# Reading the edits to a minibinder for a Pseudomonas conjugal transfer protein

The target is a conjugal transfer protein from Pseudomonas, and the sequence shown may be just one domain of it.

Target sequence: MLISALAQAETWVITDRAHPVTTPAGTRTILLDEQQRLEQQLSHELPSDPSQAASTIQSYLTTPAGKQLQNDLAKAQQGVTDAWSLGVTKIPAVVVDRRYVVYGEQDVSKALGLIERARSLPR

Starting binder, 70 residues: MEEILKKIFEIAEKYGVKNLVVVYDKEDDPIIYVEFDNDGELLGEIALPVFSEEEGEKLLKEMEKVLKNR

The two are predicted to dock like this:
Amino acid sequence: MLISALAQAETWVITDRAHPVTTPAGTRTILLDEQQRLEQQLSHELPSDPSQAASTIQSYLTTPAGKQLQNDLAKAQQGVTDAWSLGVTKIPAVVVDRRYVVYGEQDVSKALGLIERARSLPR
Amino acid sequence: MEEILKKIFEIAEKYGVKNLVVVYDKEDDPIIYVEFDNDGELLGEIALPVFSEEEGEKLLKEMEKVLKNR
């Protein structure tokens, strides 16, 4: 059940695991360290021999787990691209409607309140 | 624009500002709104169009002036 039109806003959080943010349902979270985490996870499971590692990766990528990893990596890279396109330069950041940005607030609901106040000020 | 945002962040960090709201509209004339707040205590707010280096420096001076007096 929706109470207000503000619940319809597109809300993204751009952060990493060192800067957790309290997010309501429906918030997109972009973790800037996710690609590195996934690559390290895969690398940890590989043989030390480079030729064996390459073969293991090729075989792994055909499995359901490997396909999930490929999807997760693609999402992580798209997140970095999206953050870059918005010009976000500091984390944590709360971004609403790809226009309003709040830095330094770790509670999305409070950040939305700050944005609403900013939107009502004369320009 | 990127230079002025970097300096805003540096000043905010220097004075321990918790909340910073920045409005950035890439397709129209850029406007920077800066609000700095600590848990319900409004420390200051500044809204200026920033079309030039001169206007950017004015914004930075106003921000630092407000924060020095808190």

The site on the target includes a strand from Arg99 to Tyr103, a helix carrying Leu114, Arg117 and Ala118, and loop residues such as Lys90, Leu121 and Arg123. All structures and binding effects here are computed, not measured, and may be mistaken.

Each variant is compared with the baseline, the best design so far, which at first is the starting binder. Edits carry forward only when a variant becomes the new baseline.

## Y33F/E45A

Is the Y33F/E45A variant predicted to be a stronger binder?

Prediction: No, it binds about as well.

Binder Tyr33 rests against target Ala118 and Leu121, whereas Phe33 has no lasting contact. Binder position 45 grazes target Leu121 either way. The binder shifts, bringing its Val34 against target Ala118 and Leu121 and its Phe36 against target Leu114, which may compensate.

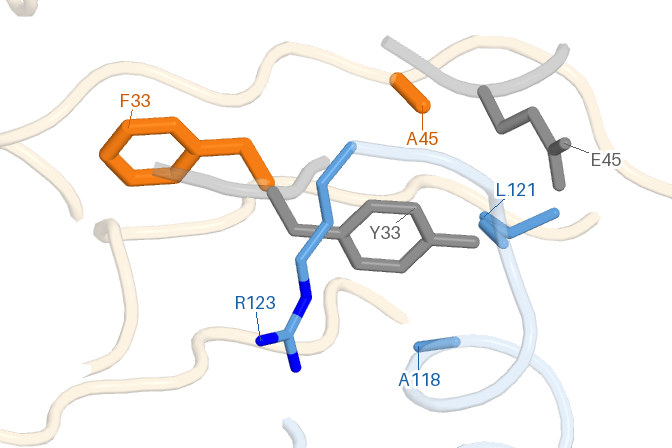
Y33F/E45A near target Ala118, Leu121 and Arg123, with old side chains gray, new ones orange and target residues blue. Here and below, any dashes link polar atoms that lie close in one sampled model; only those that persist from model to model count as bonds in the text.

## L20G/A47V

In which direction, if any, does L20G/A47V move predicted binding?

Prediction: Downward, as binding deteriorates.

In the baseline, binder Leu20 shares a backbone hydrogen bond with target Tyr103, while binder Ala47 has no stable contact. The variant cannot be placed reliably. Flexible glycine may loosen the binder's first strand, though Val47 could also contribute.

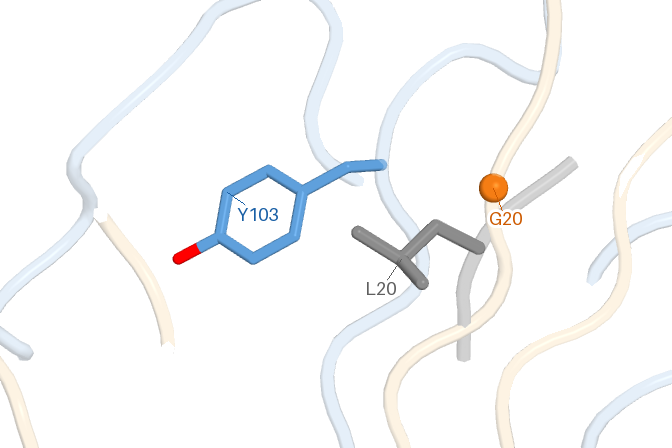
L20G beside target Tyr103.

## N19D/L42I

Is N19D/L42I expected to enhance or reduce affinity?

Prediction: It is expected to do neither.

Binder Asn19 lies against target Leu114, and binder Leu42 brushes target Arg117. Neither replacement keeps its contact, but binder Tyr24 settles against target Val101 and Tyr103, perhaps offsetting the loss.

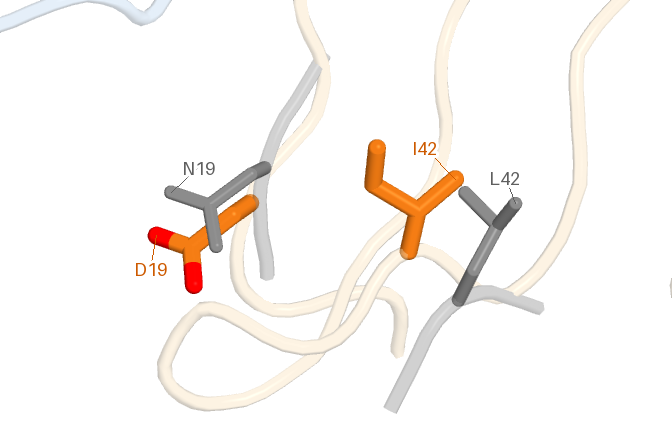
N19D/L42I, with the old binder overlaid on the new pose.

## L20F/V21A

Does L20F/V21A compromise modelled binding relative to the baseline?

Prediction: No, it matches it.

Binder Phe20 only skims target Tyr103 to Glu105, without leucine's backbone bond, and the smaller Ala21 loosens valine's contact with target Leu114. Binder Val22 stops packing against target Tyr103, while binder Glu35 meets target Leu114. This stretch of strand seems to tolerate changes in size.

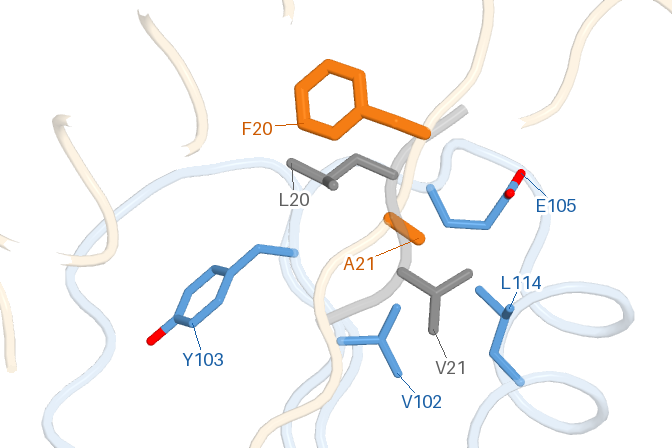
L20F/V21A near target Val102, Tyr103, Glu105 and Leu114, with the old binder overlaid.

## E35D/D37P

Does the E35D/D37P variant gain or lose predicted affinity?

Prediction: Neither; affinity is essentially unchanged.

Binder Glu35 and Asp37 both form salt bridges with target Arg117. The shorter Asp35 merely grazes target Leu114, and Pro37 has no firm contact, while binder Tyr24 picks up target Val101. The bridges seem to add little, as is common for charge pairs exposed to water.

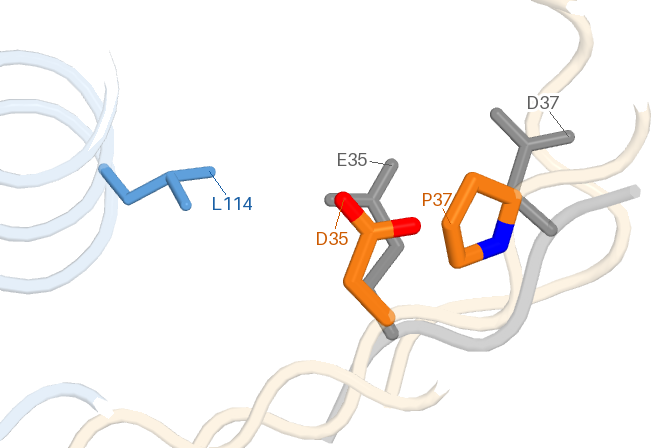
E35D/D37P near target Leu114, with the old binder overlaid.

## N19D/Y33E

Does N19D/Y33E rate as positive, negative or null for predicted affinity?

Prediction: Null, most likely.

Binder position 33 trades ring contacts with target Ala118 and Leu121 for a salt bridge to Arg117. Binder positions 19 and 21 let go of target Leu114, and binder Tyr24 gains target Val101 and Tyr103. The exchanges appear to balance.

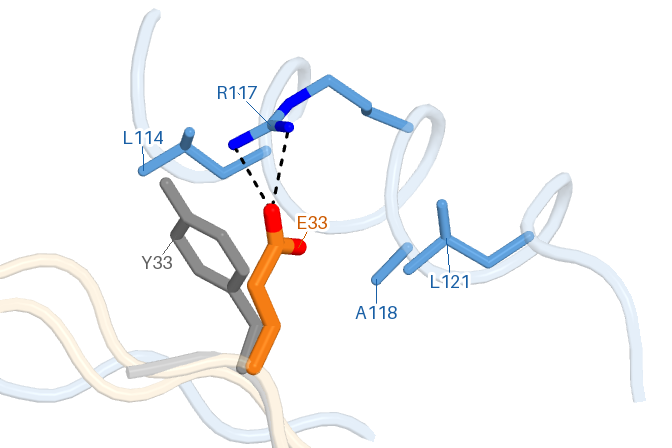
Y33E among target Leu114, Arg117, Ala118 and Leu121, with the old binder overlaid.

## K18Y/L20A

Is the K18Y/L20A variant a stronger binder in the model?

Prediction: No, it binds about as well.

Binder Lys18 lightly touches target Tyr103 and Gly104, which Tyr18 does not. Binder Ala20 brushes the same pair, without leucine's backbone bond to Tyr103. A large side chain at position 20 appears unnecessary.

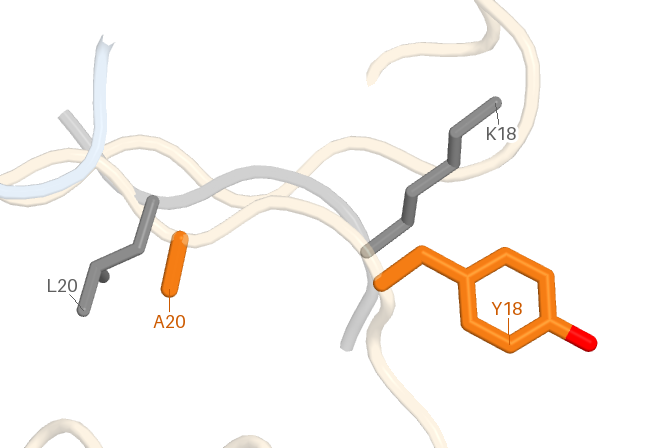
K18Y/L20A, with the old binder overlaid on the new pose.

## L20M/V22L

Which way, if any, does predicted binding move with L20M/V22L?

Prediction: There is no directional change.

Binder Met20 keeps only a glancing contact with target Tyr103, in place of a backbone bond. Binder Leu22 loses valine's backbone bond to target Val101 but still leans on Tyr103. Keeping both side chains hydrophobic may help preserve the fit.

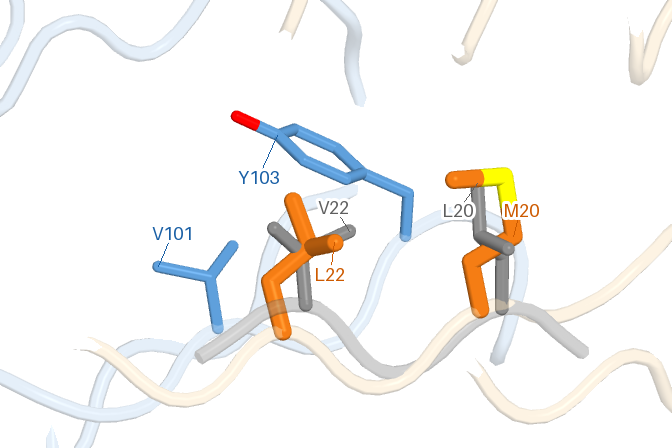
L20M/V22L beside target Val101 and Tyr103.

## I31Y/L42D

Is I31Y/L42D expected to be affinity-enhancing or affinity-reducing?

Prediction: It is expected to be neither.

Binder Tyr31 lies against target Arg123 as isoleucine does, while binder Asp42 loses leucine's faint contact with target Arg117. Binder Asp29 gains a salt bridge to target Arg123, and binder Tyr24 meets target Val101 and Tyr103, with no evident net benefit.

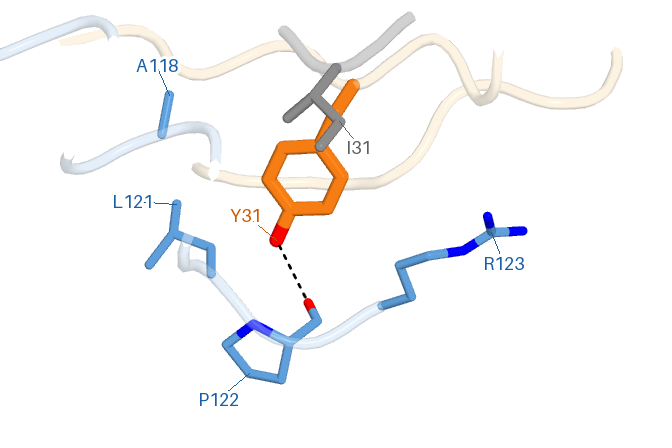
I31Y near target Ala118, Leu121, Pro122 and Arg123, with the old binder overlaid.

## L20A/Y33H

Does L20A/Y33H compromise predicted binding?

Prediction: No, it matches the baseline.

Binder His33 keeps tyrosine's contacts with target Ala118 and Leu121, so a smaller ring seems adequate. Binder Ala20 again lacks the backbone bond to target Tyr103. Elsewhere, binder Tyr24 reaches target Val101, and binder Lys26 reaches target Leu86.

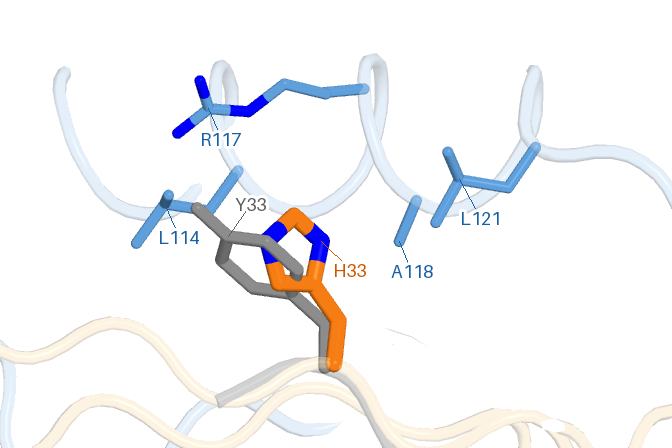
Y33H among target Leu114, Arg117, Ala118 and Leu121, with the old binder overlaid.

## F9T/D25W

Is the F9T/D25W variant expected to gain or lose affinity?

Prediction: It loses affinity.

In the baseline, Phe9 on the binder's first helix sits against target Tyr103, and binder loop residue Asp25 pairs with target Arg99. The variant has no trustworthy pose. Threonine removes the ring and tryptophan removes the charge, so either edit could be responsible.

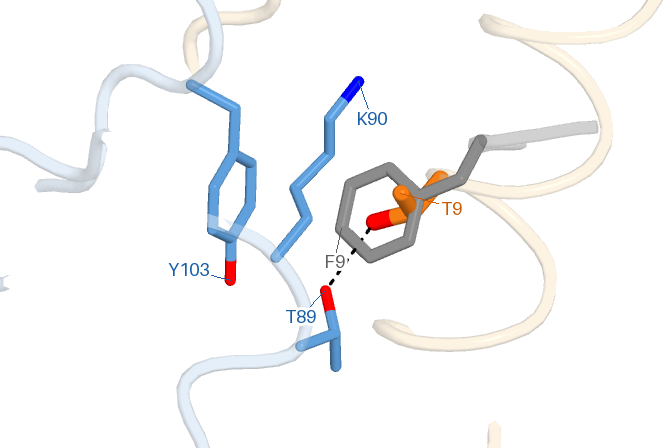
F9T near target Thr89, Lys90 and Tyr103.

## N19D/Y33D

Is N19D/Y33D positive, negative or null for computed affinity?

Prediction: Null, most likely.

Binder Asp19 gives up asparagine's contact with target Leu114. Binder Asp33, like glutamate earlier, leaves target Ala118 and Leu121 for a salt bridge with Arg117. An acid seems to serve about as well as a ring here.

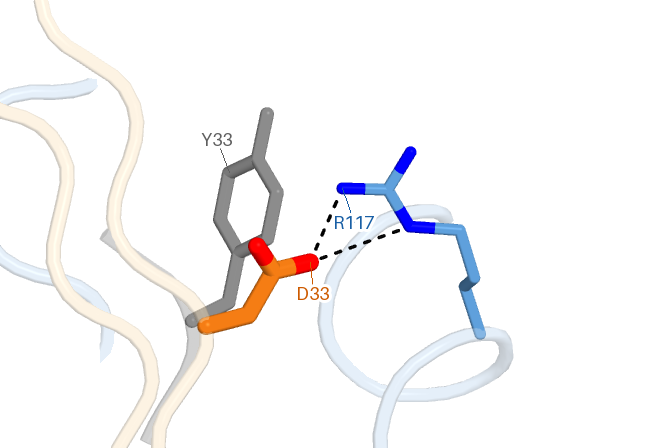
Y33D beside target Arg117, with the old binder overlaid.

## F9K/V23Q

Is the F9K/V23Q variant predicted to be a stronger binder?

Prediction: No, it is a far weaker binder.

Binder Phe9 and Val23 lie against target Tyr103 and Tyr100, respectively. Charged lysine and polar glutamine are probably poorer partners for those rings. With no dependable pose for the variant, its contacts are unknown, and neither edit can be singled out.

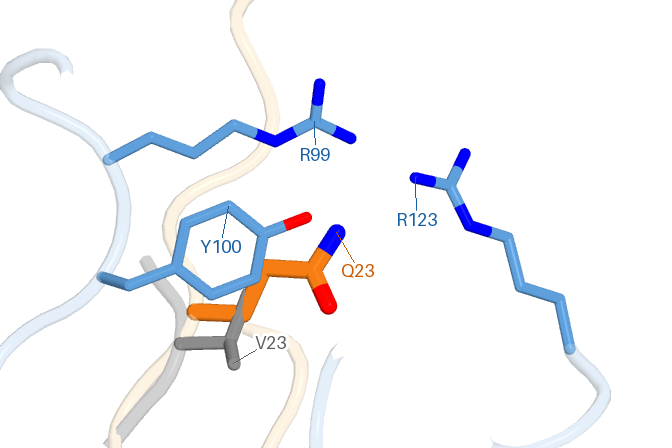
V23Q near target Arg99, Tyr100 and Arg123.

## Y33N/E35F

In which direction, if any, does Y33N/E35F move modelled binding?

Prediction: Upward, as binding improves. This variant becomes the baseline.

Binder Tyr33's contacts with target Ala118 and Leu121 disappear, as does binder Glu35's salt bridge to target Arg117. Neither new residue engages the target consistently. Instead the binder shifts, setting its Tyr24 against target Arg99 and its Val34 against target Ala118 and Leu121. The new seating may help, but Y33F/E45A gains the same Val34 contacts without benefit, so the contacts do not fully explain the result.

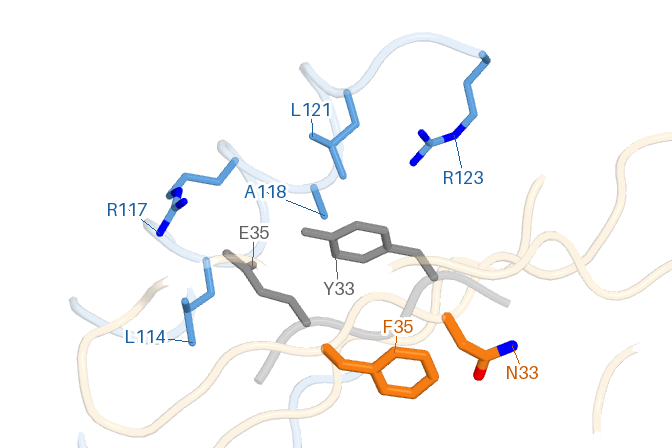
Y33N/E35F near target Leu114, Arg117, Ala118, Leu121 and Arg123.

## F9L/G40Y

Is F9L/G40Y expected to enhance or reduce affinity?

Prediction: It is expected to reduce it.

Binder Leu9 touches target Lys90 and Tyr103, as Phe9 does in this baseline. In a binder loop, Tyr40 meets target Lys110, replacing glycine's backbone hydrogen bond to target Arg117. The pose moves: binder Phe35 gains target Arg117, binder Val34 leaves target Ala118, and binder Tyr24 loses its backbone bond and packing with target Arg99. Frayed strand pairing, caused by either edit, may explain the decline.

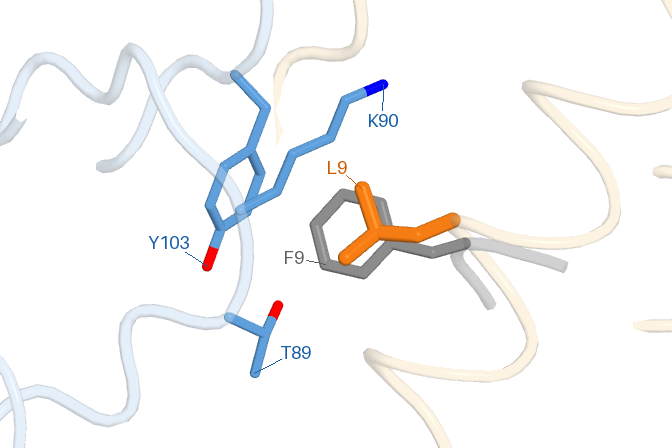
F9L near target Thr89, Lys90 and Tyr103.

## D25E/V34A

Does D25E/V34A compromise predicted binding relative to the baseline?

Prediction: No, it matches it.

Binder Asp25 forms a salt bridge with target Arg99, whereas Glu25 holds it through a backbone hydrogen bond. Binder Ala34 scarcely reaches target Ala118 and Leu121, which valine covers. Neither the bridge nor the valine's bulk appears essential.

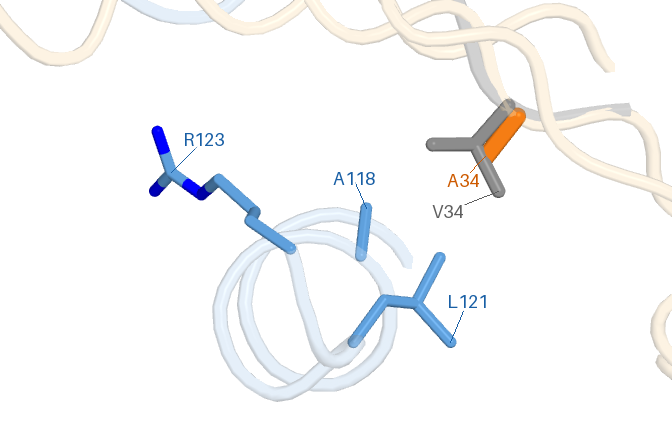
V34A near target Ala118, Leu121 and Arg123.

## D37F/L48I

Does the D37F/L48I variant gain or lose predicted affinity?

Prediction: It gains affinity by a large margin and becomes the baseline.

Binder Asp37 has no stable contact in the preceding baseline, but Phe37 lies against target Leu114 and Arg117. An aromatic ring suits both a leucine and the long, flat-ended side chain of arginine. Binder Phe35 takes over target Ala118 and Leu121 as binder Val34 leaves both and Val21 leaves Ala118. Binder Tyr24 also adds a hydrogen bond to the backbone of target Leu86. Binder position 48 has no regular contact before or after, making Phe37 the likelier cause, though it is not tested alone.

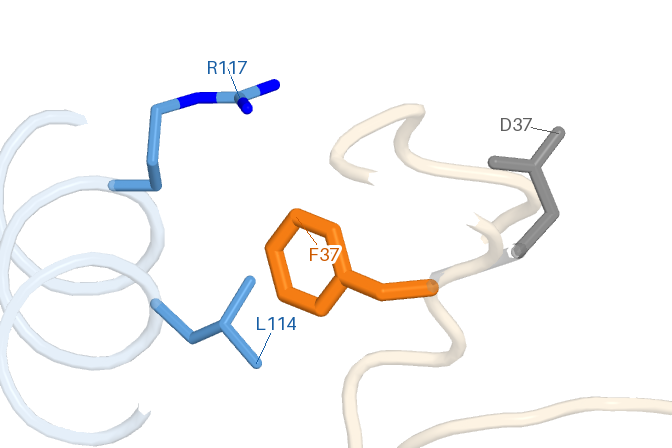
D37F beside target Leu114 and Arg117, with the old binder overlaid.

## K18H/F35M

Does K18H/F35M rate as positive, negative or null for predicted affinity?

Prediction: Null, most likely.

Binder Met35 covers target Ala118 and Leu121 as phenylalanine does, suggesting that hydrophobic bulk is enough there. Binder His18, like lysine, only brushes target Tyr103 and Gly104. The salt bridge from binder Asp25 to target Arg99 goes without apparent cost.

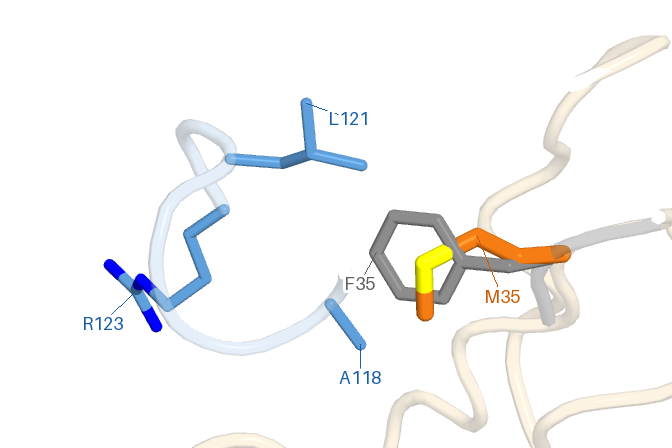
F35M near target Ala118, Leu121 and Arg123.

## P30K/F37N

Is the P30K/F37N variant a stronger binder in the model?

Prediction: No, it is a weaker binder.

Binder position 30 has no settled contact either way. The small, polar Asn37 loses phenylalanine's hold on target Leu114 and Arg117. Binder Phe35 also leaves target Ala118 and Leu121, and binder Asp25 loses its bridge to target Arg99. New contacts from binder Lys18, Val21 and Ile32 to target Gly104, Ala118 and Arg123, respectively, seem insufficient to compensate. This supports a role for Phe37, although removing a loop proline could matter too.

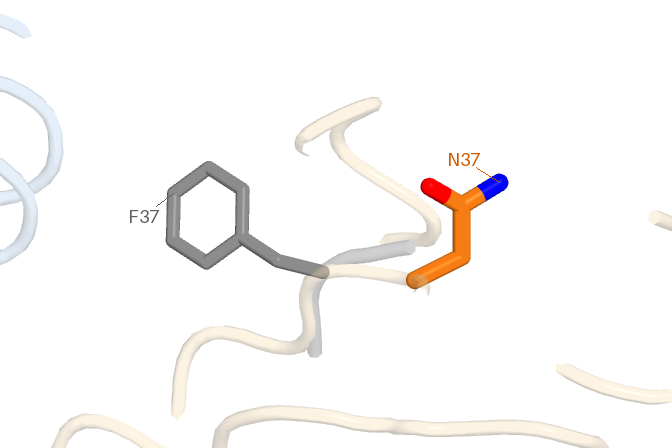
F37N, with the old binder overlaid on the new pose.

## Y33N/E35F/D37F/L48I

The best design overall combines Y33N/E35F with D37F/L48I. It is predicted to bind far better than the starting binder, and its interface is modelled with confidence.

Final sequence: MEEILKKIFEIAEKYGVKNLVVVYDKEDDPIINVFFFNDGELLGEIAIPVFSEEEGEKLLKEMEKVLKNR

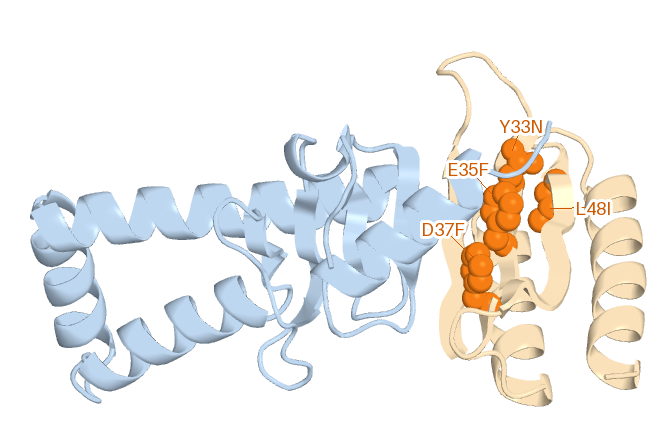
The whole final complex, with the target pale blue, the binder pale orange and the side chains changed by Y33N/E35F/D37F/L48I as orange spheres.

## What this target wants from a binder

The predictions favor a binder strand paired with the target's strand, with backbone hydrogen bonds from binder Leu20, Val22 and Tyr24 to target Tyr103, Val101 and Arg99, respectively. Nonpolar side chains accompany the pairing: binder Val21 against target Val102 and Leu114, binder Val23 against target Tyr100, and binder Phe9 against target Lys90 and Tyr103.

Along the target's helix and the loop after it, they favor hydrophobic bulk over acids that pair with target Arg117. That means phenylalanine at binder position 37, against target Leu114 and Arg117, and phenylalanine or methionine at binder position 35, against target Ala118 and Leu121. Binder positions 18, 33 and 42 accept varied side chains, and position 20 accepts nonpolar ones from alanine to phenylalanine.

In the binder, the predictions argue against replacing Phe9, placing glycine at 20 or glutamine at 23, and swapping Gly40 for tyrosine, Asp25 for tryptophan or Phe37 for asparagine. Each caution comes from paired edits, so the share of any single residue remains an inference.